The site on this target, a DUF2441 domain-containing protein from Morganella, posed a problem of mixed chemistry. Aromatic and aliphatic side chains lay among charges of both signs, and much of the surface was loop, rich in polar groups. A binder had to cover the greasy patches without stranding their polar neighbours. The effects described here come from a structural model and, although plausible, are predictions that have not been verified.

Target sequence: MDTFYTLDRCLSLKTGMQLTLAVPQCPVIPLQSHATMMLPDGISRHAENYFLNLSVNLVNSDERYSAIIEMMLEDRRRSCFPEKPSRFQSIFACESVKDVTWFRGYSRAPIATPIFEIHSTTNCHRGDMNLLNMNCPPLELSRRLDLYWRGETDVLWDNYTPFWEVLISLPATVGNVVQE

Starting binder, 65 residues: VTERQIALNDALYDAYKAEKSAQSIQSQLNFDKSLSDEERAYLKSEFEDVKERIRELRERIEELQ

Computed backbone of the complex, before any changes:
Amino acid sequence: MDTFYTLDRCLSLKTGMQLTLAVPQCPVIPLQSHATMMLPDGISRHAENYFLNLSVNLVNSDERYSAIIEMMLEDRRRSCFPEKPSRFQSIFACESVKDVTWFRGYSRAPIATPIFEIHSTTNCHRGDMNLLNMNCPPLELSRRLDLYWRGETDVLWDNYTPFWEVLISLPATVGNVVQE
Amino acid sequence: VTERQIALNDALYDAYKAEKSAQSIQSQLNFDKSLSDEERAYLKSEFEDVKERIRELRERIEELQ
Repeated sequence: MDTFYTLDRCLSLKTGMQLTLAVPQCPVIPLQSHATMMLPDGISRHAENYFLNLSVNLVNSDERYSAIIEMMLEDRRRSCFPEKPSRFQSIFACESVKDVTWFRGYSRAPIATPIFEIHSTTNCHRGDMNLLNMNCPPLELSRRLDLYWRGETDVLWDNYTPFWEVLISLPATVGNVVQE
Repeated sequence: VTERQIALNDALYDAYKAEKSAQSIQSQLNFDKSLSDEERAYLKSEFEDVKERIRELRERIEELQ
């Protein structure tokens, strides 16, 4: 059993809580059917935010580039890295409290947002989140997505430091709140 | 949550995003065929200086929180 650290952005975590996959719910029936076919075991909150939030679109929503990367990552995973956990069936975590603290600022979460331990006995994937950047030619993005799934990194800019995120397949158990 | 705390959190977020933007530009410079090696090195050095000033600013904002 490994222990990781996750940011409670929704203010919904408590010690001992079991995080589980949810059945996709969508008022647009063809989309609900497609989500169920893609991910028959269920989805995470991350998937709800990108797949089932109909205000996210690829033309003019603020999330459009992130949404494109998320779809490309999942398609690549299904084609070439099927043993890796899907980001749409995982909770995100870091290996250290320091890394979660950095992410709290980066994601504009309030400074008081709690950090929890997450315990995993399941399949995990450690990937460099800094690779997931569209400011490059399309084939270079494809190369970066493969590096992400291989758990590898590269030097994309001067003095590059990877940011290692951990995908923890659900279900997972919430541990204690981190005392900061 | 005070107005001061909100302003500091917003400034911290802006600093993180600006730092990421400078990193992304350096990455893009590696693929810009219109630049000589000398021009590329110069621009990357200028953005490295920008990244360093933003990091210092971010750290000062964190100290105020």

The binder's first helix ran from the target's W102, Y106 and R108, past W157, to P137 and E140, while its second helix approached the target's D158. Each variant was built on the best design so far, the template, and compared with it.

## Variant 1: Q23K and S27I

In the first helix, Q23 lay against the target's W157 and S27 hydrogen-bonded to its R144. The variant's affinity probably sank below the template's. No reliable pose emerged. Lysine may have brought unwelcome positive charge near R144, and isoleucine could not replace the serine's hydrogen bond, but either substitution could have been responsible.

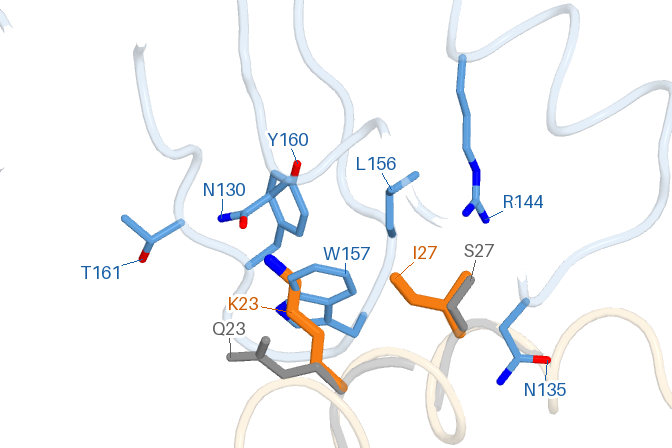
Q23K and S27I laid onto the earlier pose near N135, R144 and W157, with old side chains gray, new ones orange and target residues blue. In every panel, a dashed line is a polar contact in that particular model; the text goes by what most predictions agree on, which may be fewer bonds.

## Variant 2: Q28N and Q65I

Q28, in the first helix, rested on the target's N135, and the C-terminal Q65 touched its I111. Engineered into the template, the pair loosened predicted binding. The model could not place this binder with confidence, so it remained unclear whether the shorter amide or the hydrophobic terminus was at fault.

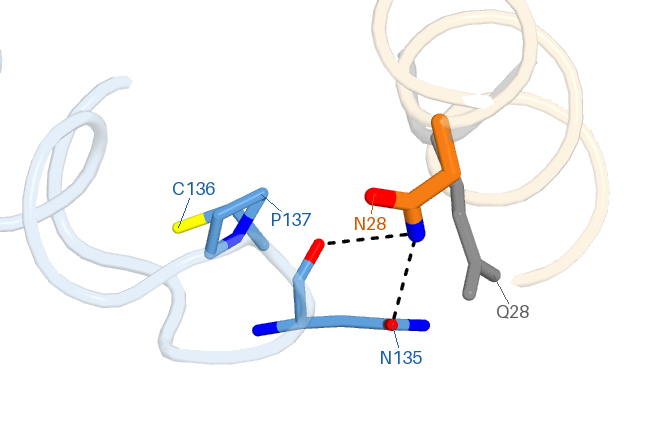
Q28N beside the target's N135, C136 and P137.

## Variant 3: F47Y

F47, in the second helix, had no consistent contact with the target. The predicted affinity conferred by F47Y far exceeded the template's, and the variant became the new template.

Y47 lay against the target's D158 and hydrogen-bonded to its backbone. Since tyrosine differs from phenylalanine only by a hydroxyl, that group probably gave the second helix an anchor on the loop. The whole pose also shifted. The binder's V1 and N9 reached I111, and N9 bonded to the backbone of G105. In exchange, its D10 lost a salt bridge to R108 and its Y16 left W102 and G105.

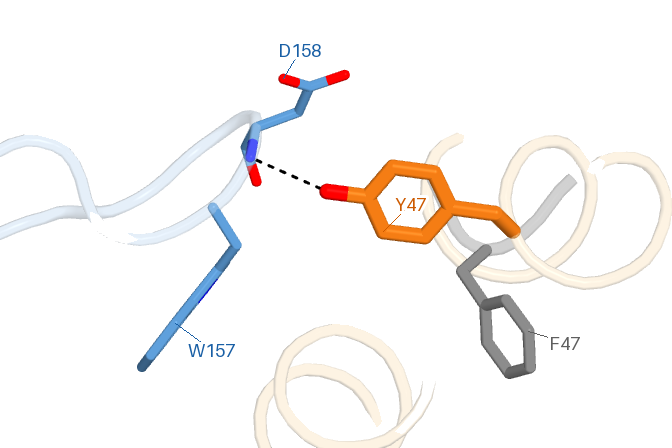
F47Y with the target's W157 and D158.

## Variant 4: N9I and S24H

In the first helix, N9 hydrogen-bonded to the backbone of the target's G105 and A109 and touched I111, whereas S24 only grazed N135. The modelled variant may well have bound far less tightly than the template, and it had no dependable pose. Isoleucine cannot make the asparagine's side-chain hydrogen bonds, a plausible cost, though the bulkier histidine might also have interfered.

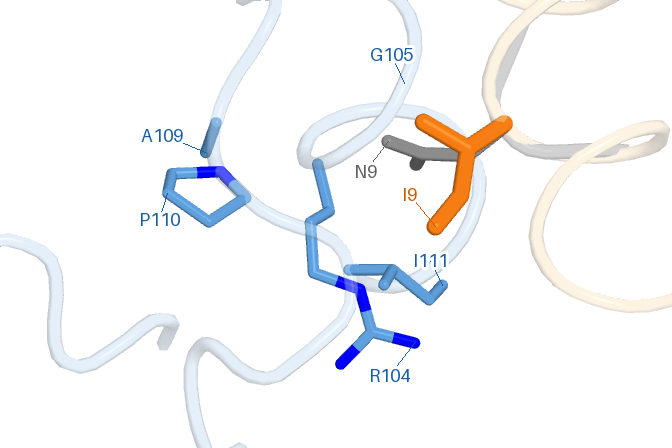
N9I laid onto the earlier pose, near the target's G105, A109 and I111.

## Variant 5: Y16F and A22R

Y16 leaned on the target's Y106, and A22, further along the first helix, just brushed W157. The model expected binding to fall steeply. It found no convincing pose to explain why. One substitution removed only a hydroxyl while the other put a long, charged chain beside the tryptophan, which made A22R the more natural suspect.

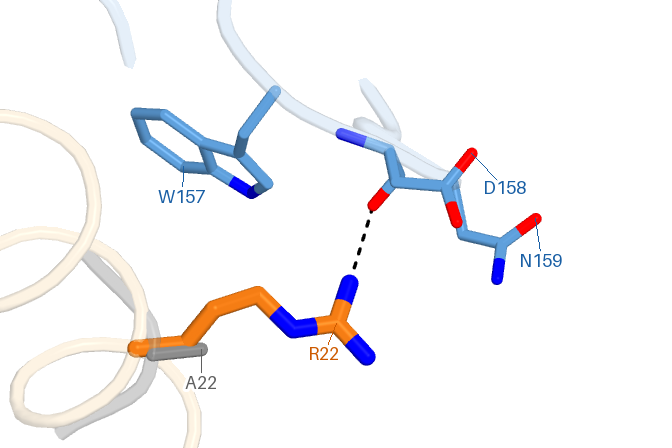
A22R near the target's W157, D158 and N159.

## Variant 6: L12S and Q23F

L12, in the first helix, covered the target's W102, G105 and Y106, while Q23 now bonded to N133 as well as touching W157. The variant's affinity probably stayed level with that of the template, which was retained.

S12 kept W102 and G105 but lost Y106. F23 gave up the hydrogen bond and spread over N130, N133, L156 and W157. A gain from the ring may have offset a loss from the smaller serine, or both changes may have mattered little.

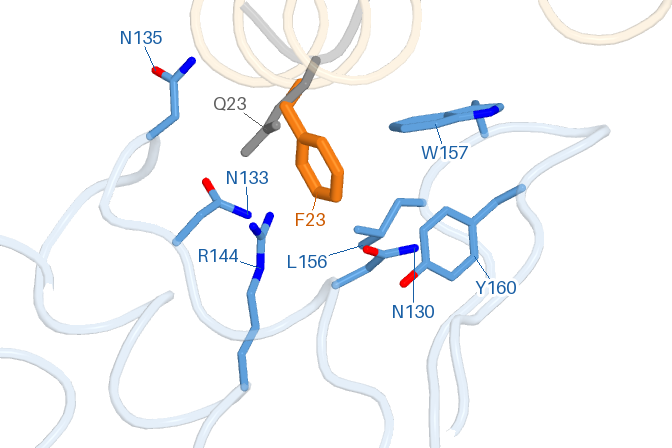
Q23F among the target's N130, N133, L156 and W157.

## Variant 7: L12I and Q23H

The same positions changed again, L12 against the target's W102, G105 and Y106, and Q23 against N133 and W157. Together, the substitutions tightened predicted binding, and both were carried forward.

I12 kept the leucine's partners and added T101. H23 touched W157, N133 and N135, and hydrogen-bonded to N133, R144 and the backbone of N135. Histidine probably suited this spot by offering a flat ring to the tryptophan and nitrogens to the polar rim, although its contribution was not separated from the isoleucine's.

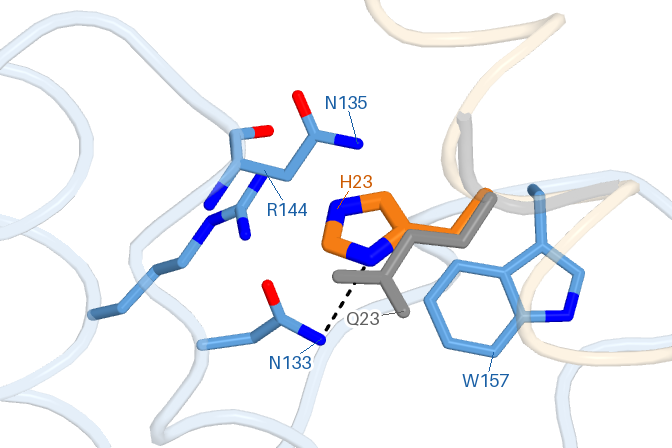
Q23H with the target's N133, N135, R144 and W157.

## Variant 8: N9A and I12N

N9 held the backbone of the target's G105 and A109, and I12 lay over T101, W102, G105 and Y106. The computed affinity conferred by this pair trailed the template's by a wide margin.

A9 retained only the contact with I111. N12 bonded to the backbone of T101 but lost Y106. Because a polar serine had been tolerated at position 12, albeit alongside Q23F, while both variants lacking N9 fared badly, the missing hydrogen bonds at position 9 seemed the likelier cause.

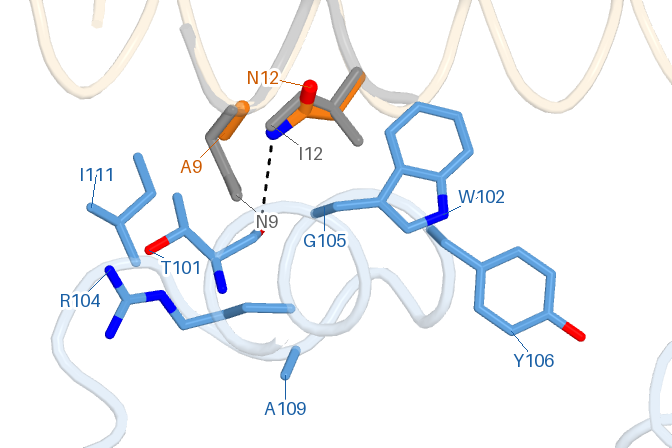
N9A and I12N near the target's T101, W102, G105, Y106, A109 and I111.

## Variant 9: V1T and A22E

The N-terminal V1 touched the target's I111, and A22 now sat against W157. As modelled, this variant may well have bound much more weakly than the template.

T1 made no lasting contact, and the binder's Q5 also left I111. E22 stayed on W157 and gained hydrogen bonds to N159. Those may not have repaid the cost of partly burying a carboxylate near the target's acidic D158, but the loss at the terminus could also have contributed.

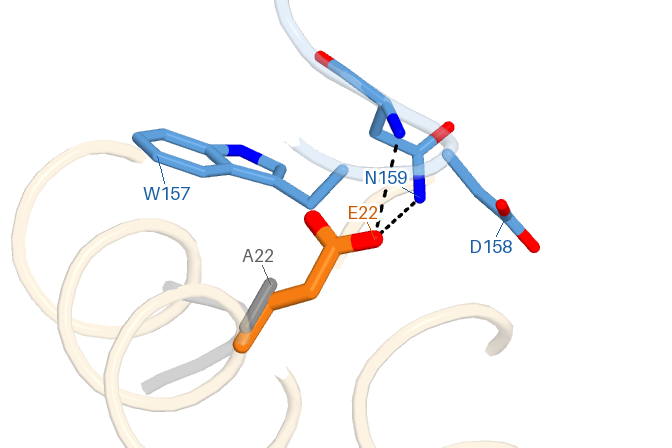
A22E beside the target's W157, D158 and N159.

## Variant 10: Q5E and Y47A

Q5, early in the first helix, rested on the target's I111, and Y47 gripped the backbone of D158. The model expected binding to drop sharply and could not settle on a pose. Alanine removed both the ring and the hydroxyl that had earlier proved valuable, the simplest explanation, though a new charge beside I111 may have added to the damage.

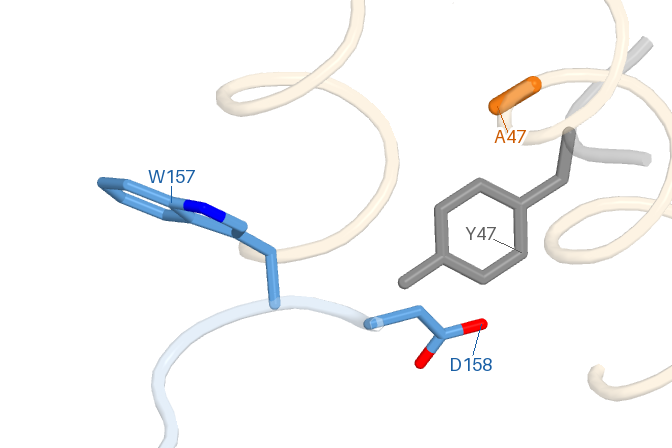
Y47A near the target's W157 and D158.

## Variant 11: L8V and Y16I

In the first helix, L8 barely reached the target's T101 and Y16 lay against Y106. Affinity probably remained about even with the template's, and neither substitution was kept.

V8 had no regular partner, while I16 contacted W102, G105 and Y106. Elsewhere the binder's Y13 gained a hydrogen bond to R108 and its E19 met W157, but N9 lost its bonds to the target backbone. Position 16 apparently did not require a ring, and the new contacts may have compensated for those lost.

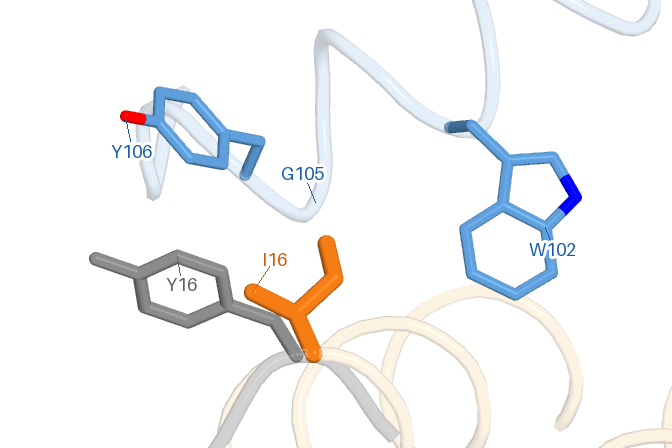
Y16I with the target's W102, G105 and Y106.

## Variant 12: Y13E

Y13, in the first helix, lay against the target's R108. Introduced into the template, Y13E greatly loosened predicted binding.

E13 stayed in contact with R108 and even formed a salt bridge. However, the binder's K17 now sat close to that like-charged arginine, N9 lost its bond to A109, and H23 lost its bond to N133. An exposed ion pair, competing with water, was probably a poor exchange for a broad aromatic face against the arginine.

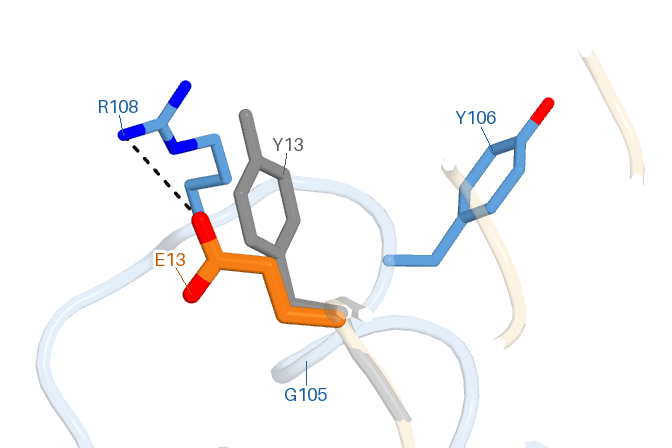
Y13E near the target's G105, Y106 and R108.

## Variant 13: A15L and Q65E

A15, in the first helix, had no steady partner, and the terminal Q65 only skimmed the target's K98. The predicted affinity conferred by the pair exceeded the template's, and both substitutions were adopted.

L15 reached the target's W102 and E65 hydrogen-bonded to it, while the binder's I12 let go of T101. An indole offers both a hydrophobic surface and an NH donor, so leucine and glutamate plausibly served it in complementary ways. Neither was tested alone.

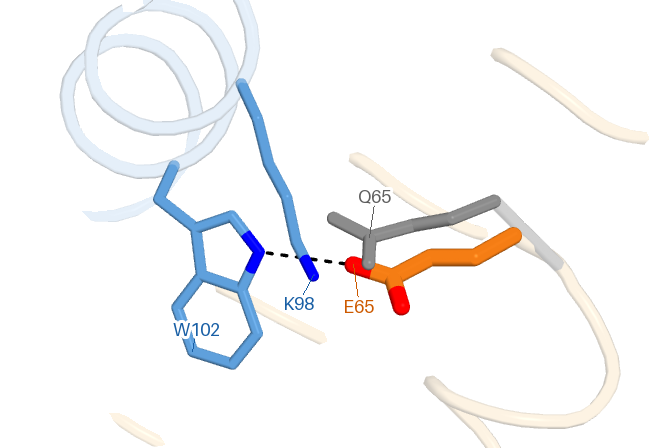
Q65E beside the target's K98 and W102.

## Variant 14: F31L and E65T

F31, late in the first helix, covered the target's P137 and E140, and E65 bonded to W102. In the model, this variant may well have bound far less tightly than the template.

L31 kept P137 but lost E140, and T65 made no persistent contact. The binder's Y47 and K51 also sat less snugly against D158. Aromatic rings stack well on proline, and threonine was probably too short to reach W102, so either substitution could have hurt.

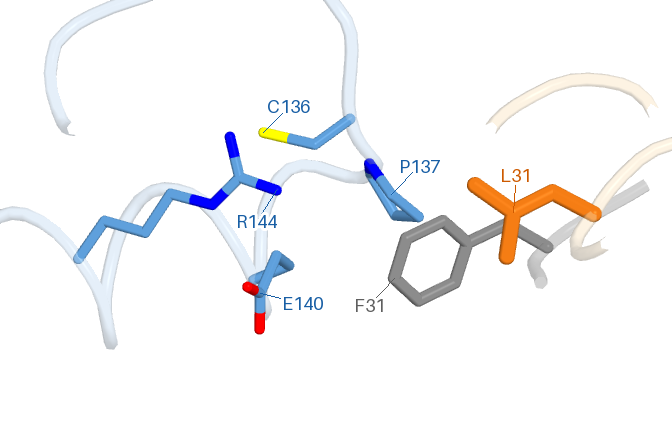
F31L near the target's C136, P137, E140 and R144.

## Variant 15: Y16F

Y16, still resting on the target's Y106, was this time changed alone. The model expected binding to hold, and the template stayed as it was. F16 made the same contact, so the hydroxyl appeared dispensable. That strengthened the case against A22R in variant 5, although the template had changed since.

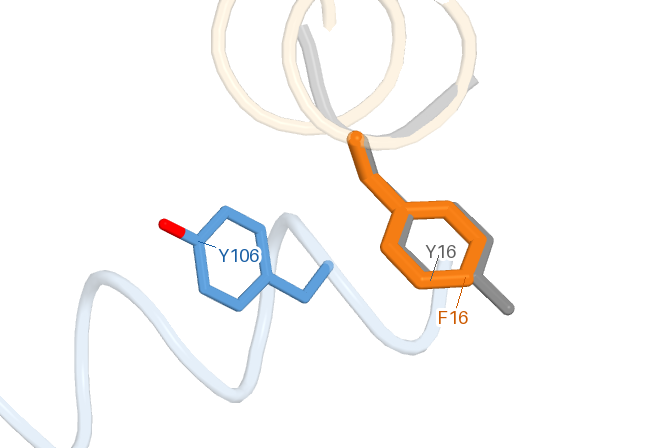
Y16F against the target's Y106.

## Variant 16: E19Y and Y47H

E19, in the first helix, lay along the target's W157, and Y47 held D158. The variant's affinity probably sank far below the template's.

Y19 made only glancing contacts with Y106, W157, N159 and T161, and H47 no longer engaged the target consistently. Histidine can donate a hydrogen bond but was probably too short to stand in for tyrosine. That fitted the results with phenylalanine and alanine at position 47, though E19Y may have shared the blame.

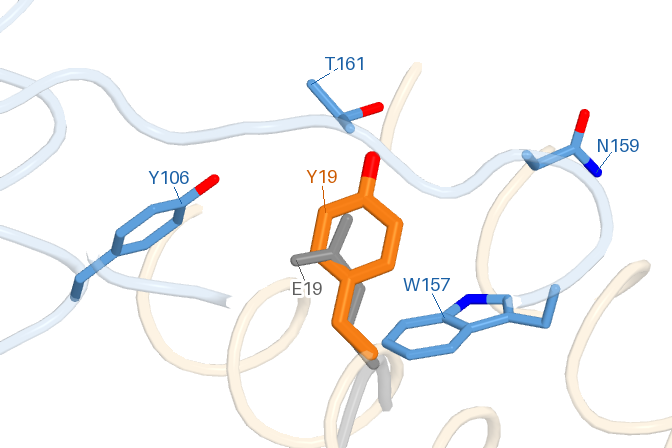
E19Y among the target's Y106, W157, N159 and T161.

## The final design

The best design was variant 13, carrying L12I, A15L, Q23H, F47Y and Q65E. Its predicted binding was far better than the starting design's, and its interface was modelled with confidence.

Final sequence: VTERQIALNDAIYDLYKAEKSAHSIQSQLNFDKSLSDEERAYLKSEYEDVKERIRELRERIEELE

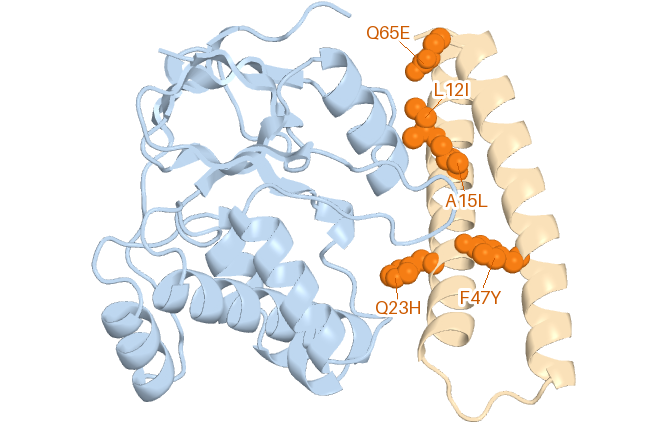
The final complex, with the target pale blue, the binder pale orange and the side chains that differ from the start as orange spheres.

## What this target wants

The clearest predicted preferences were for two binder tyrosines, each tested by a single substitution: Y47, whose hydroxyl reached the backbone of the target's D158, and Y13, which lay against R108. The binder's K51 backed up Y47 with a salt bridge to D158, and its R58 bonded to N159 and T161.

On evidence mostly from paired substitutions, the predictions favored hydrophobic side chains at binder positions 12, 15 and 16 over the target's W102, G105 and Y106, with position 16 accepting tyrosine, phenylalanine or isoleucine. They also favored asparagine at 9 for the backbone of G105 and A109, histidine at 23 between W157 and its polar neighbours, a small alanine at 22, phenylalanine at 31 on P137, and glutamate at 65 for W102.

They argued against shortening Y47 or removing its hydroxyl, against trading Y13 for an acid and, less firmly, against a long charged residue at 22 or a nonpolar one at 9. A new salt bridge or hydrogen bond did not by itself improve predicted binding, and the better designs paired such bonds with close packing.